Scientist: What is the target, and where does the binder sit?

Colleague: The target is a flavodoxin, a small electron-transfer protein, from the Terrabacteria group. The site combines a helical surface rich in nonpolar side chains with neighbouring loops that expose their backbone. All structures and binding changes here come from a prediction model's assessment of each variant, not from measurement.

Scientist: The target sequence is: MSKAIVVYYSYEGSTEEIAEALSDYLKIDLLEIKPINEKKATGFSKFFWGGSQVVMGKTPELSKMDKNIDDYDTIIIGSPTWAGSYTPPVKTLFDKGFVKDKKVAYFYSHLGGDSKVESKVRALIEKNNQLIGIKAIKDVATSKDQALKDIKNWADSLAL

The starting minibinder, 64 residues long, is: SEYERMEKIMDKLIDKVQELLEKKKEIEEEDDDDDDVIEIIDELIKILIALIVAIGIKYGFFYF

Folding the sequences together gives this model.
Amino acid sequence: MSKAIVVYYSYEGSTEEIAEALSDYLKIDLLEIKPINEKKATGFSKFFWGGSQVVMGKTPELSKMDKNIDDYDTIIIGSPTWAGSYTPPVKTLFDKGFVKDKKVAYFYSHLGGDSKVESKVRALIEKNNQLIGIKAIKDVATSKDQALKDIKNWADSLAL
Amino acid sequence: SEYERMEKIMDKLIDKVQELLEKKKEIEEEDDDDDDVIEIIDELIKILIALIVAIGIKYGFFYF
Repeated sequence: MSKAIVVYYSYEGSTEEIAEALSDYLKIDLLEIKPINEKKATGFSKFFWGGSQVVMGKTPELSKMDKNIDDYDTIIIGSPTWAGSYTPPVKTLFDKGFVKDKKVAYFYSHLGGDSKVESKVRALIEKNNQLIGIKAIKDVATSKDQALKDIKNWADSLAL
Repeated sequence: SEYERMEKIMDKLIDKVQELLEKKKEIEEEDDDDDDVIEIIDELIKILIALIVAIGIKYGFFYF
């Protein structure tokens, strides 16, 4: 049997709720990644900080992980969308080699401006991994029940 | 769509920031302390990031 884990980054909790539900639904391990120098900001400062991190290609150092990604064959990654892209902690996972030679599924939360997110995610993941699925979850905070139904349906489609 | 057009514009602005970052690195490696040129590049980068963010807020390219 292959072993799978949900690995997620969440800033305001929406991605965390989906990742927790997915882990519970699939009965698999869950791991939160946390950048050590995350700026907690509000208003425009939040957008400017988050946008600058993406635009500058930052790969923040992550705090100690309670699970070893090397122990798993399939990695399901969840992240919010910043500047129409994946987030800097996710970039760290791939650019620093935490996730390589794996089957990878990816889900992301967004507000509609996601037309190139899939191509950016594919380019990041397929360098050293096999991408087995991508799922967009729109407006989690406002449509939580639908988001939970959508992620469970997507989980079934992955045939883990 | 307008979202795809705005995303293309945003990508071009991001590319320009990357070009400026590389130029800044080249100047810093020359080790001549040309602080005036570096300061201008830093201000240009800030302006471009502010524009990227404004577009991203308006068209929904951020979700936290």

How do they meet?

Colleague: Two binder helices lie against the target's F44 to M56 stretch, and the first also reaches target K116 and K120. The binder's aromatic tail, F61 to F64, runs among the target's loops. Each trial is compared with the reference, the best design so far.

Scientist: What do D to N at position 11 and V to P at position 17 do?

Colleague: Predicted affinity falls. In the first helix, binder D11 forms salt bridges with target K116 and K120, whereas neutral N11 only rests against K116. P17 still meets target V55, but proline tends to disrupt helices. Either substitution could be responsible.

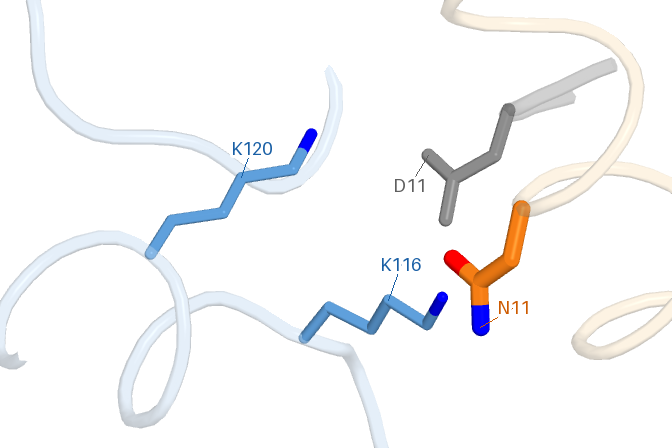
D to N at position 11 near target K116 and K120, with the old side chain gray, the new one orange and target residues blue. Throughout, dashed lines are the polar contacts of just the one model drawn; the text counts only contacts that most of the models share.

Scientist: And F to P at position 64, the tail's tip?

Colleague: The modelled interface deteriorates sharply. F64 nestles among target Y11, E12, K46, F47 and W82, and its backbone hydrogen-bonds to that of E12. With proline, the binder cannot be placed reliably. Losing both the aromatic ring and the backbone NH is a plausible cause.

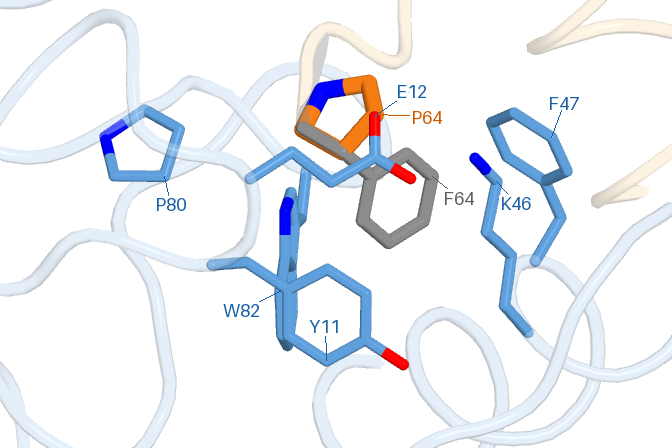
F to P at position 64, with target Y11, E12, F47 and W82.

Scientist: What about F to M at position 62?

Colleague: It is predicted to destabilize the complex. Methionine keeps contact with target F47, W82 and A83 but loses G51, and binder G60 loses its backbone hydrogen bond to target G113. A flexible chain may brace the tail less well than a ring.

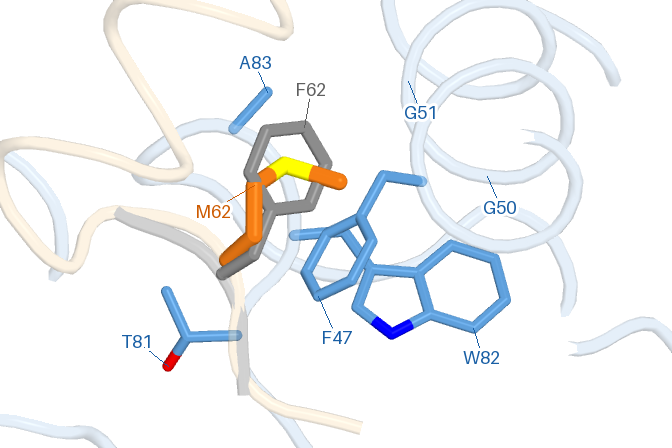
F to M at position 62, with target F47, G51, W82 and A83.

Scientist: And Q to N at position 18 with F to N at position 62?

Colleague: Predicted affinity falls steeply, and no dependable binding arrangement emerges. Asparagine may be too short to preserve Q18's hydrogen bond to the backbone of target V55, and too polar to replace F62 beside target F47 and W82.

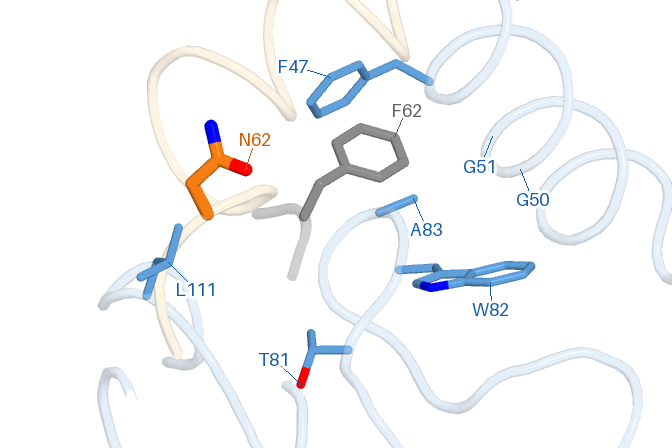
F to N at position 62, overlaid on the earlier design's pose, near target F47 and W82.

Scientist: How do I to N at position 57 and F to Y at position 61 fare?

Colleague: They are expected to reduce affinity. In the second helix, I57 touches target F44 and F47, while polar N57 keeps only F47. Y61 retains the backbone hydrogen bonds to target A83 and G84 but loses contact with G113. The two effects cannot be separated.

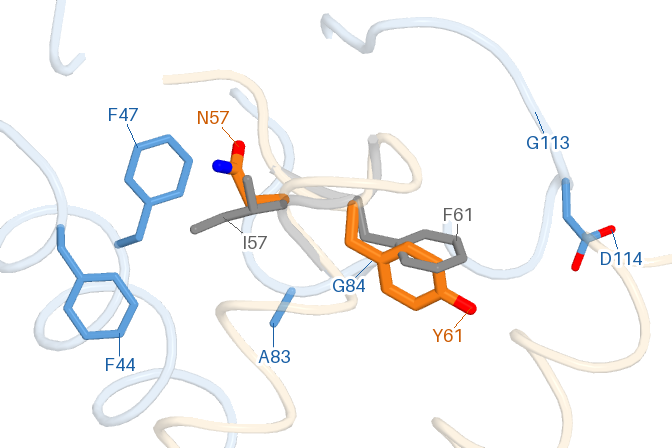
F to Y at position 61 and I to N at position 57, with target F44, F47, A83 and G84.

Scientist: What of I to V at position 57 with Y to D at position 63?

Colleague: Predicted affinity is about unchanged, so the reference stays. V57 loses target F44. D63 gives up tyrosine's hydrogen bonds to target S14, V140 and A141, but keeps the backbone bond to T81 and adds bonds to W82, S109 and H110, which may compensate.

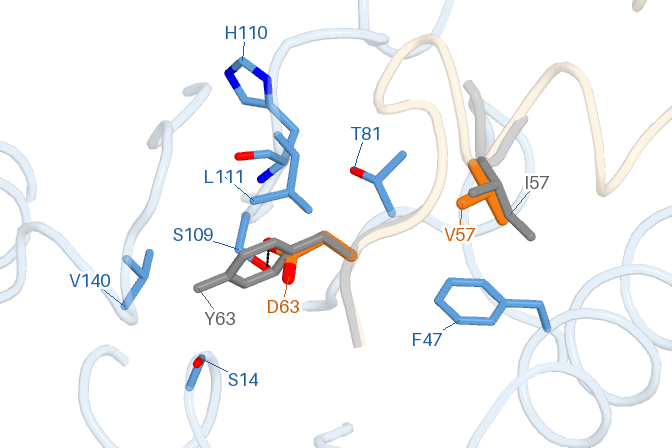
Y to D at position 63 and I to V at position 57, with target F47, T81, S109 and H110.

Scientist: And I to T at position 57 with F to Y at position 64?

Colleague: The modelled interface holds roughly steady. Y64 preserves the ring's contacts and adds a hydrogen bond to the backbone of target K46. T57 keeps target F47 but loses F44, again suggesting that this contact is dispensable.

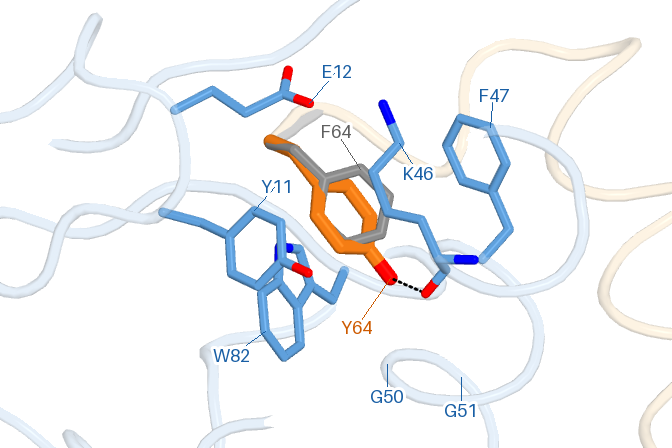
F to Y at position 64, with target Y11, K46, F47 and W82.

Scientist: What follows from I to V at position 52 and Y to W at position 63?

Colleague: Expected affinity hardly moves. V52, in the second helix, still touches target V55. W63 keeps the backbone bond to target T81, reaches P80 and hydrogen-bonds to S109, so there appears to be room for a larger ring.

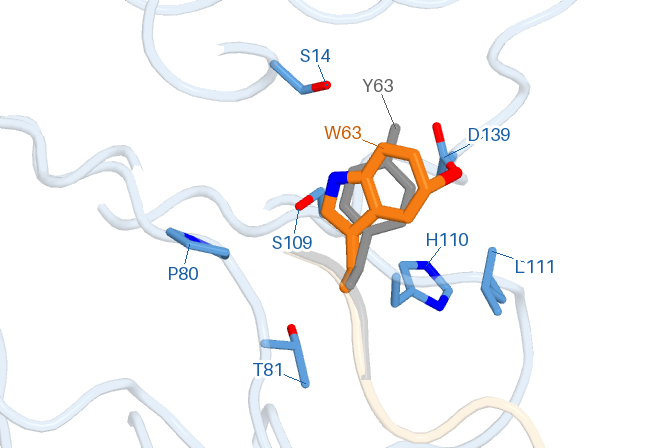
Y to W at position 63, with target P80, T81 and S109.

Scientist: And Y to Q at position 63 alone?

Colleague: The complex is predicted to be about as stable. Q63 trades tyrosine's side-chain hydrogen bonds for bonds to target S109 and W82. All these residues keep the backbone bond to target T81, which may matter more than side-chain identity. The starting design remains the reference.

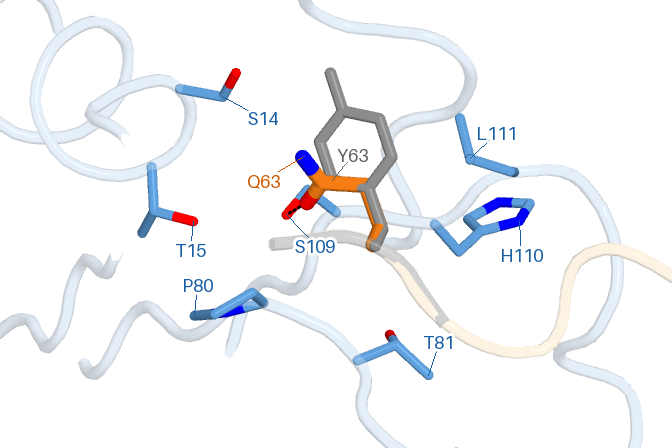
Y to Q at position 63, with target T81, S109, H110 and L111.

Scientist: What about E to D at position 7 and D to E at position 11?

Colleague: Predicted affinity rises, and this becomes the reference. D7 loses a hydrogen bond to target S115, and E11 pairs with target K116 but not K120 in this model. Binder Y3 now touches target D114, and F61 reaches target S115. Exchanging the acids' lengths may reseat the first helix, though neither substitution can be credited alone.

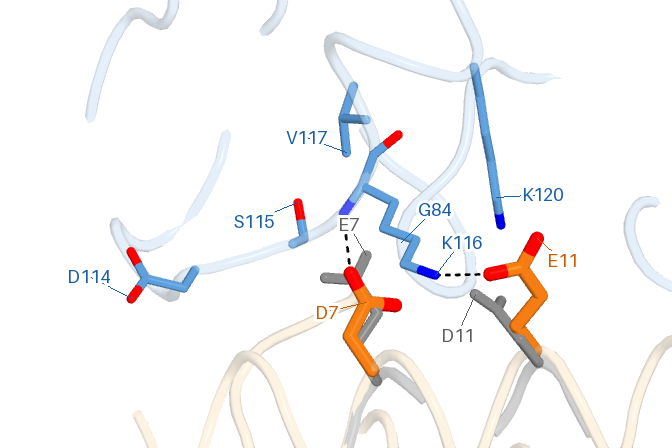
E to D at position 7 and D to E at position 11, with target S115, K116 and K120.

Scientist: And I to G at position 45 with F to A at position 64?

Colleague: These are predicted to destabilize the complex greatly, leaving the binder's placement uncertain. I45 only grazes target M56, although glycine could loosen the second helix. Alanine probably leaves a gap where F64 meets target Y11, F47 and W82.

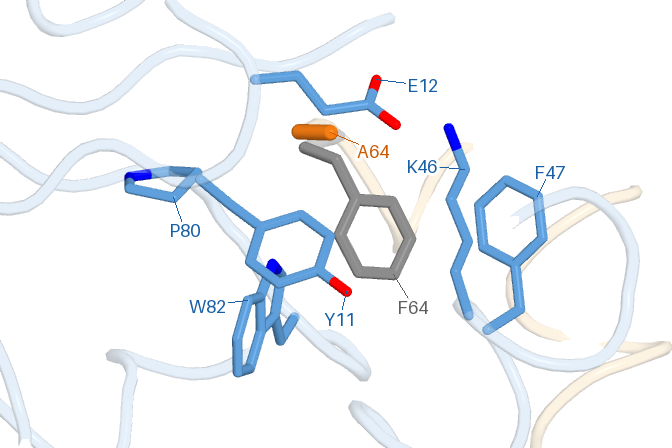
F to A at position 64, with target Y11, F47 and W82.

Scientist: What does Y to R at position 3 do?

Colleague: The modelled interface improves, and R3 is carried forward. Near the start of the first helix, Y3 lies against target G113 and D114. Arginine still touches G113 and hydrogen-bonds to the backbone of G112 and D114. Its long side chain, tipped with hydrogen-bond donors, likely suits this loop's exposed carbonyls.

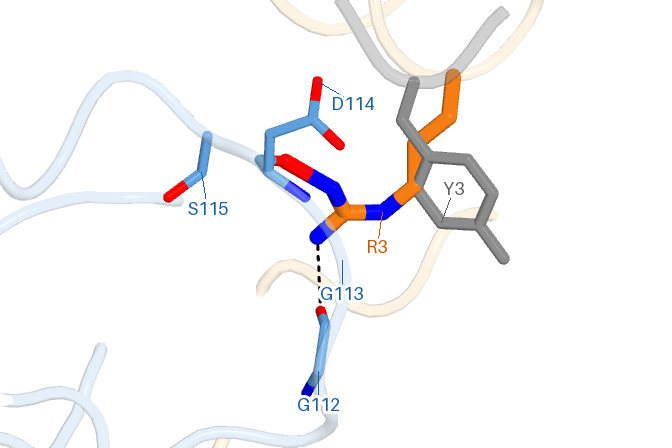
Y to R at position 3, with target G112, G113 and D114.

Scientist: And V to F at position 17 with F to Y at position 64?

Colleague: Predicted affinity falls a long way, with no trustworthy structure to inspect. Y64 is tolerated in the earlier trial, so suspicion falls on the bulky F17 beside target V55. That is tentative, because the reference has changed.

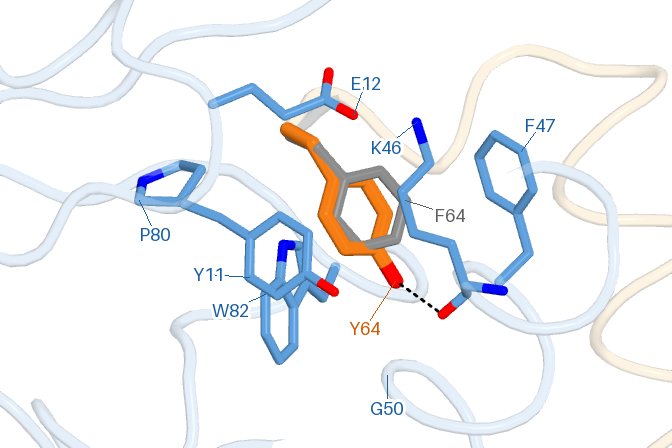
F to Y at position 64, with target Y11, E12, F47 and W82.

Scientist: How about E to R at position 11 and F to N at position 61?

Colleague: The pair is expected to reduce affinity. In the current reference, E11 touches target K116 and forms a salt bridge with K120. R11 makes no lasting contact, perhaps because those lysines repel it. N61 keeps its backbone bonds but loses target S115, which may also contribute.

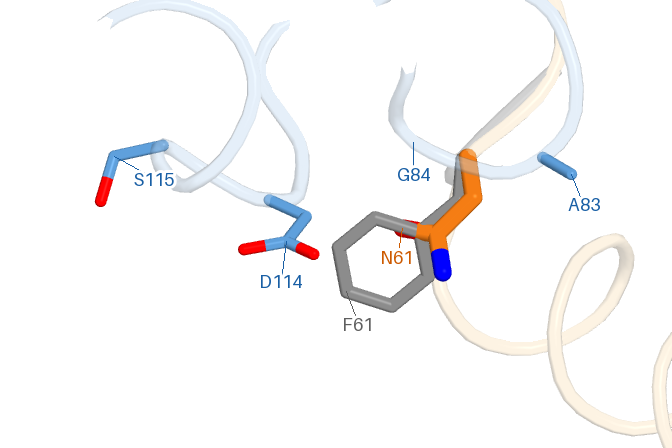
F to N at position 61, with target A83, G84 and S115.

Scientist: And F to M at position 64 alone?

Colleague: The modelled interface deteriorates markedly. M64 touches the same target residues as F64, so its contacts do not explain the drop. Elsewhere, binder R3 loses its bond to target D114, and I49 loses target M56. Methionine may fill this aromatic pocket less snugly.

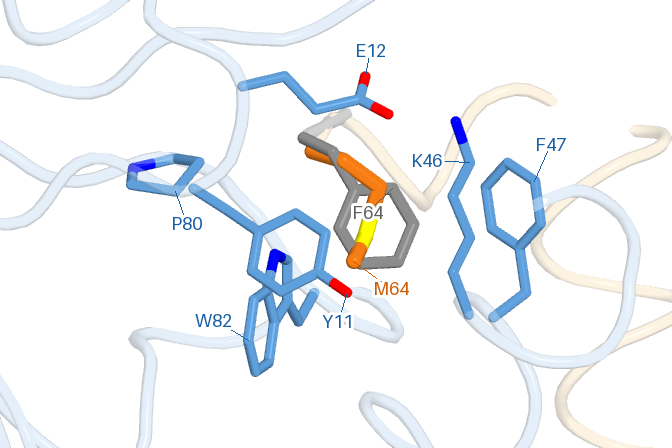
F to M at position 64, with target Y11, F47 and W82.

Scientist: What if A to L at position 50 accompanies F to M at position 64?

Colleague: Predicted affinity is about level with the reference, which stays. In the second helix, A50 only brushes target F48, whereas L50 sits against F44 and F48. Comparison with the previous trial indicates that leucine offsets methionine's cost, probably through added nonpolar packing.

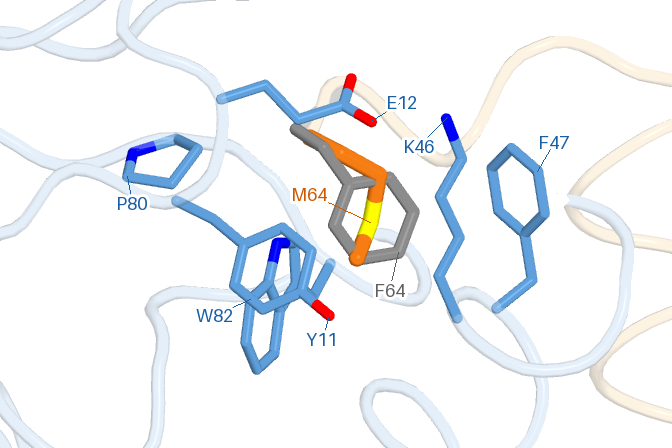
F to M at position 64, with target Y11, K46, F47 and W82.

Scientist: And E to Q at position 4?

Colleague: Little change in affinity is expected, and E4 stays. Glutamine replaces a close approach of like charges with a hydrogen bond to target D114. That looks favorable, and the contacts do not explain why it brings no gain.

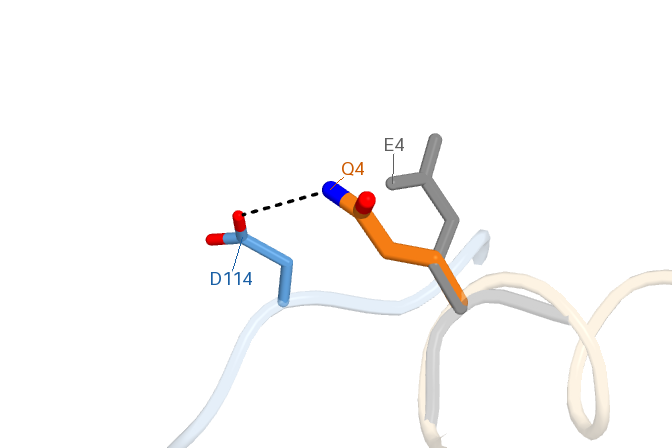
E to Q at position 4, with target D114.

Scientist: What about V to F at position 17 with F to S at position 61?

Colleague: They are predicted to destabilize the complex severely. F17 touches target V55 and M56, while binder L21 loses M56, suggesting crowding. S61 keeps its backbone bonds but loses packing against target G84 and S115, and binder R3 loses its hydrogen bonds. Both trials containing F17 fare badly, but neither isolates it.

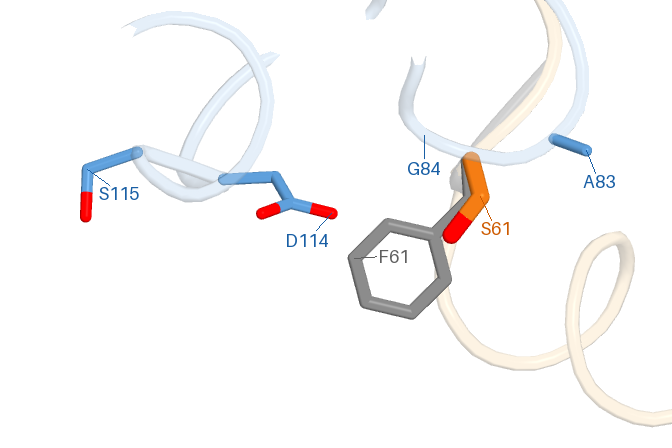
F to S at position 61, with target A83, G84 and S115.

Scientist: And D to E at position 7 with V to T at position 53?

Colleague: Together they are expected to enhance affinity, giving a new reference. E7 restores the starting residue, keeping the bond to the backbone of target K116 and adding packing against S115 and K116. T53, similar in shape to valine, still meets target F44, F47 and F48, and binder A50 settles against F48. Either substitution could supply the gain.

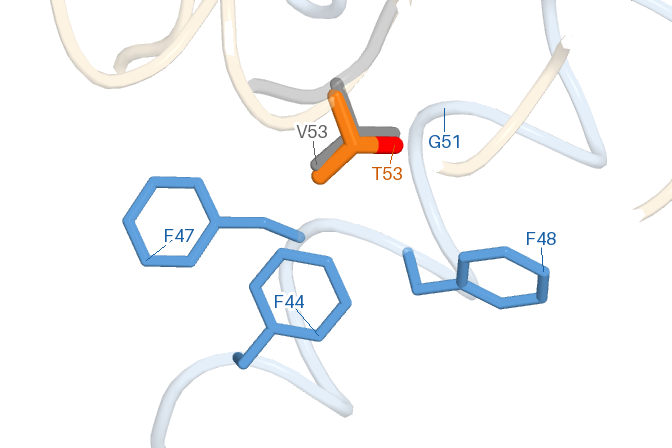
V to T at position 53, with target F44, F47 and F48.

Scientist: Which design is best overall?

Colleague: That one, with predicted affinity far above the start. It carries Y to R at position 3, D to E at position 11 and V to T at position 53. Its sequence is: SERERMEKIMEKLIDKVQELLEKKKEIEEEDDDDDDVIEIIDELIKILIALITAIGIKYGFFYF

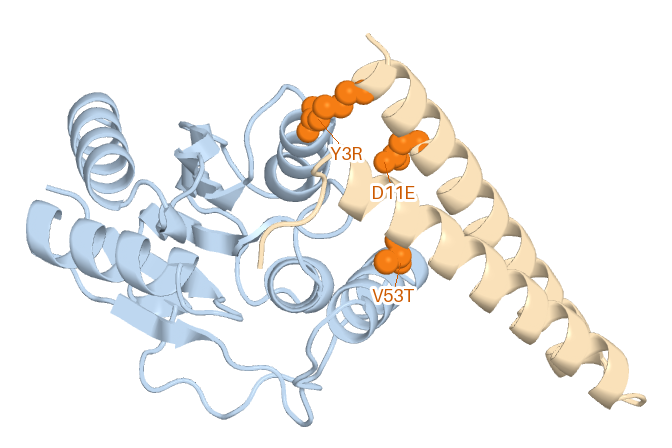
The final complex, with the target pale blue, the binder pale orange and side chains that differ from the start as orange spheres.

Scientist: What does this target want from a binder?

Colleague: The predictions favor aromatic rings at binder positions 62 and 64, against target F47 and W82, and tail backbone bonds to E12, T81, A83 and G84. Position 63 accepts varied side chains. F61 seems worth keeping, though it is never changed alone.

Along the helices, they favor arginine at position 3 for the target's loop backbone, and acids at 7 and 11 near its lysines. Nonpolar I14, V17, L21, I49 and I52 cover target V55 and M56, while compact T53 faces the target's phenylalanines, where leucine at 50 may also help.

They disfavor removing the ring at 62 or 64 and, less certainly because the evidence comes from paired substitutions, removing the negative charge at 11 or placing proline or phenylalanine at 17.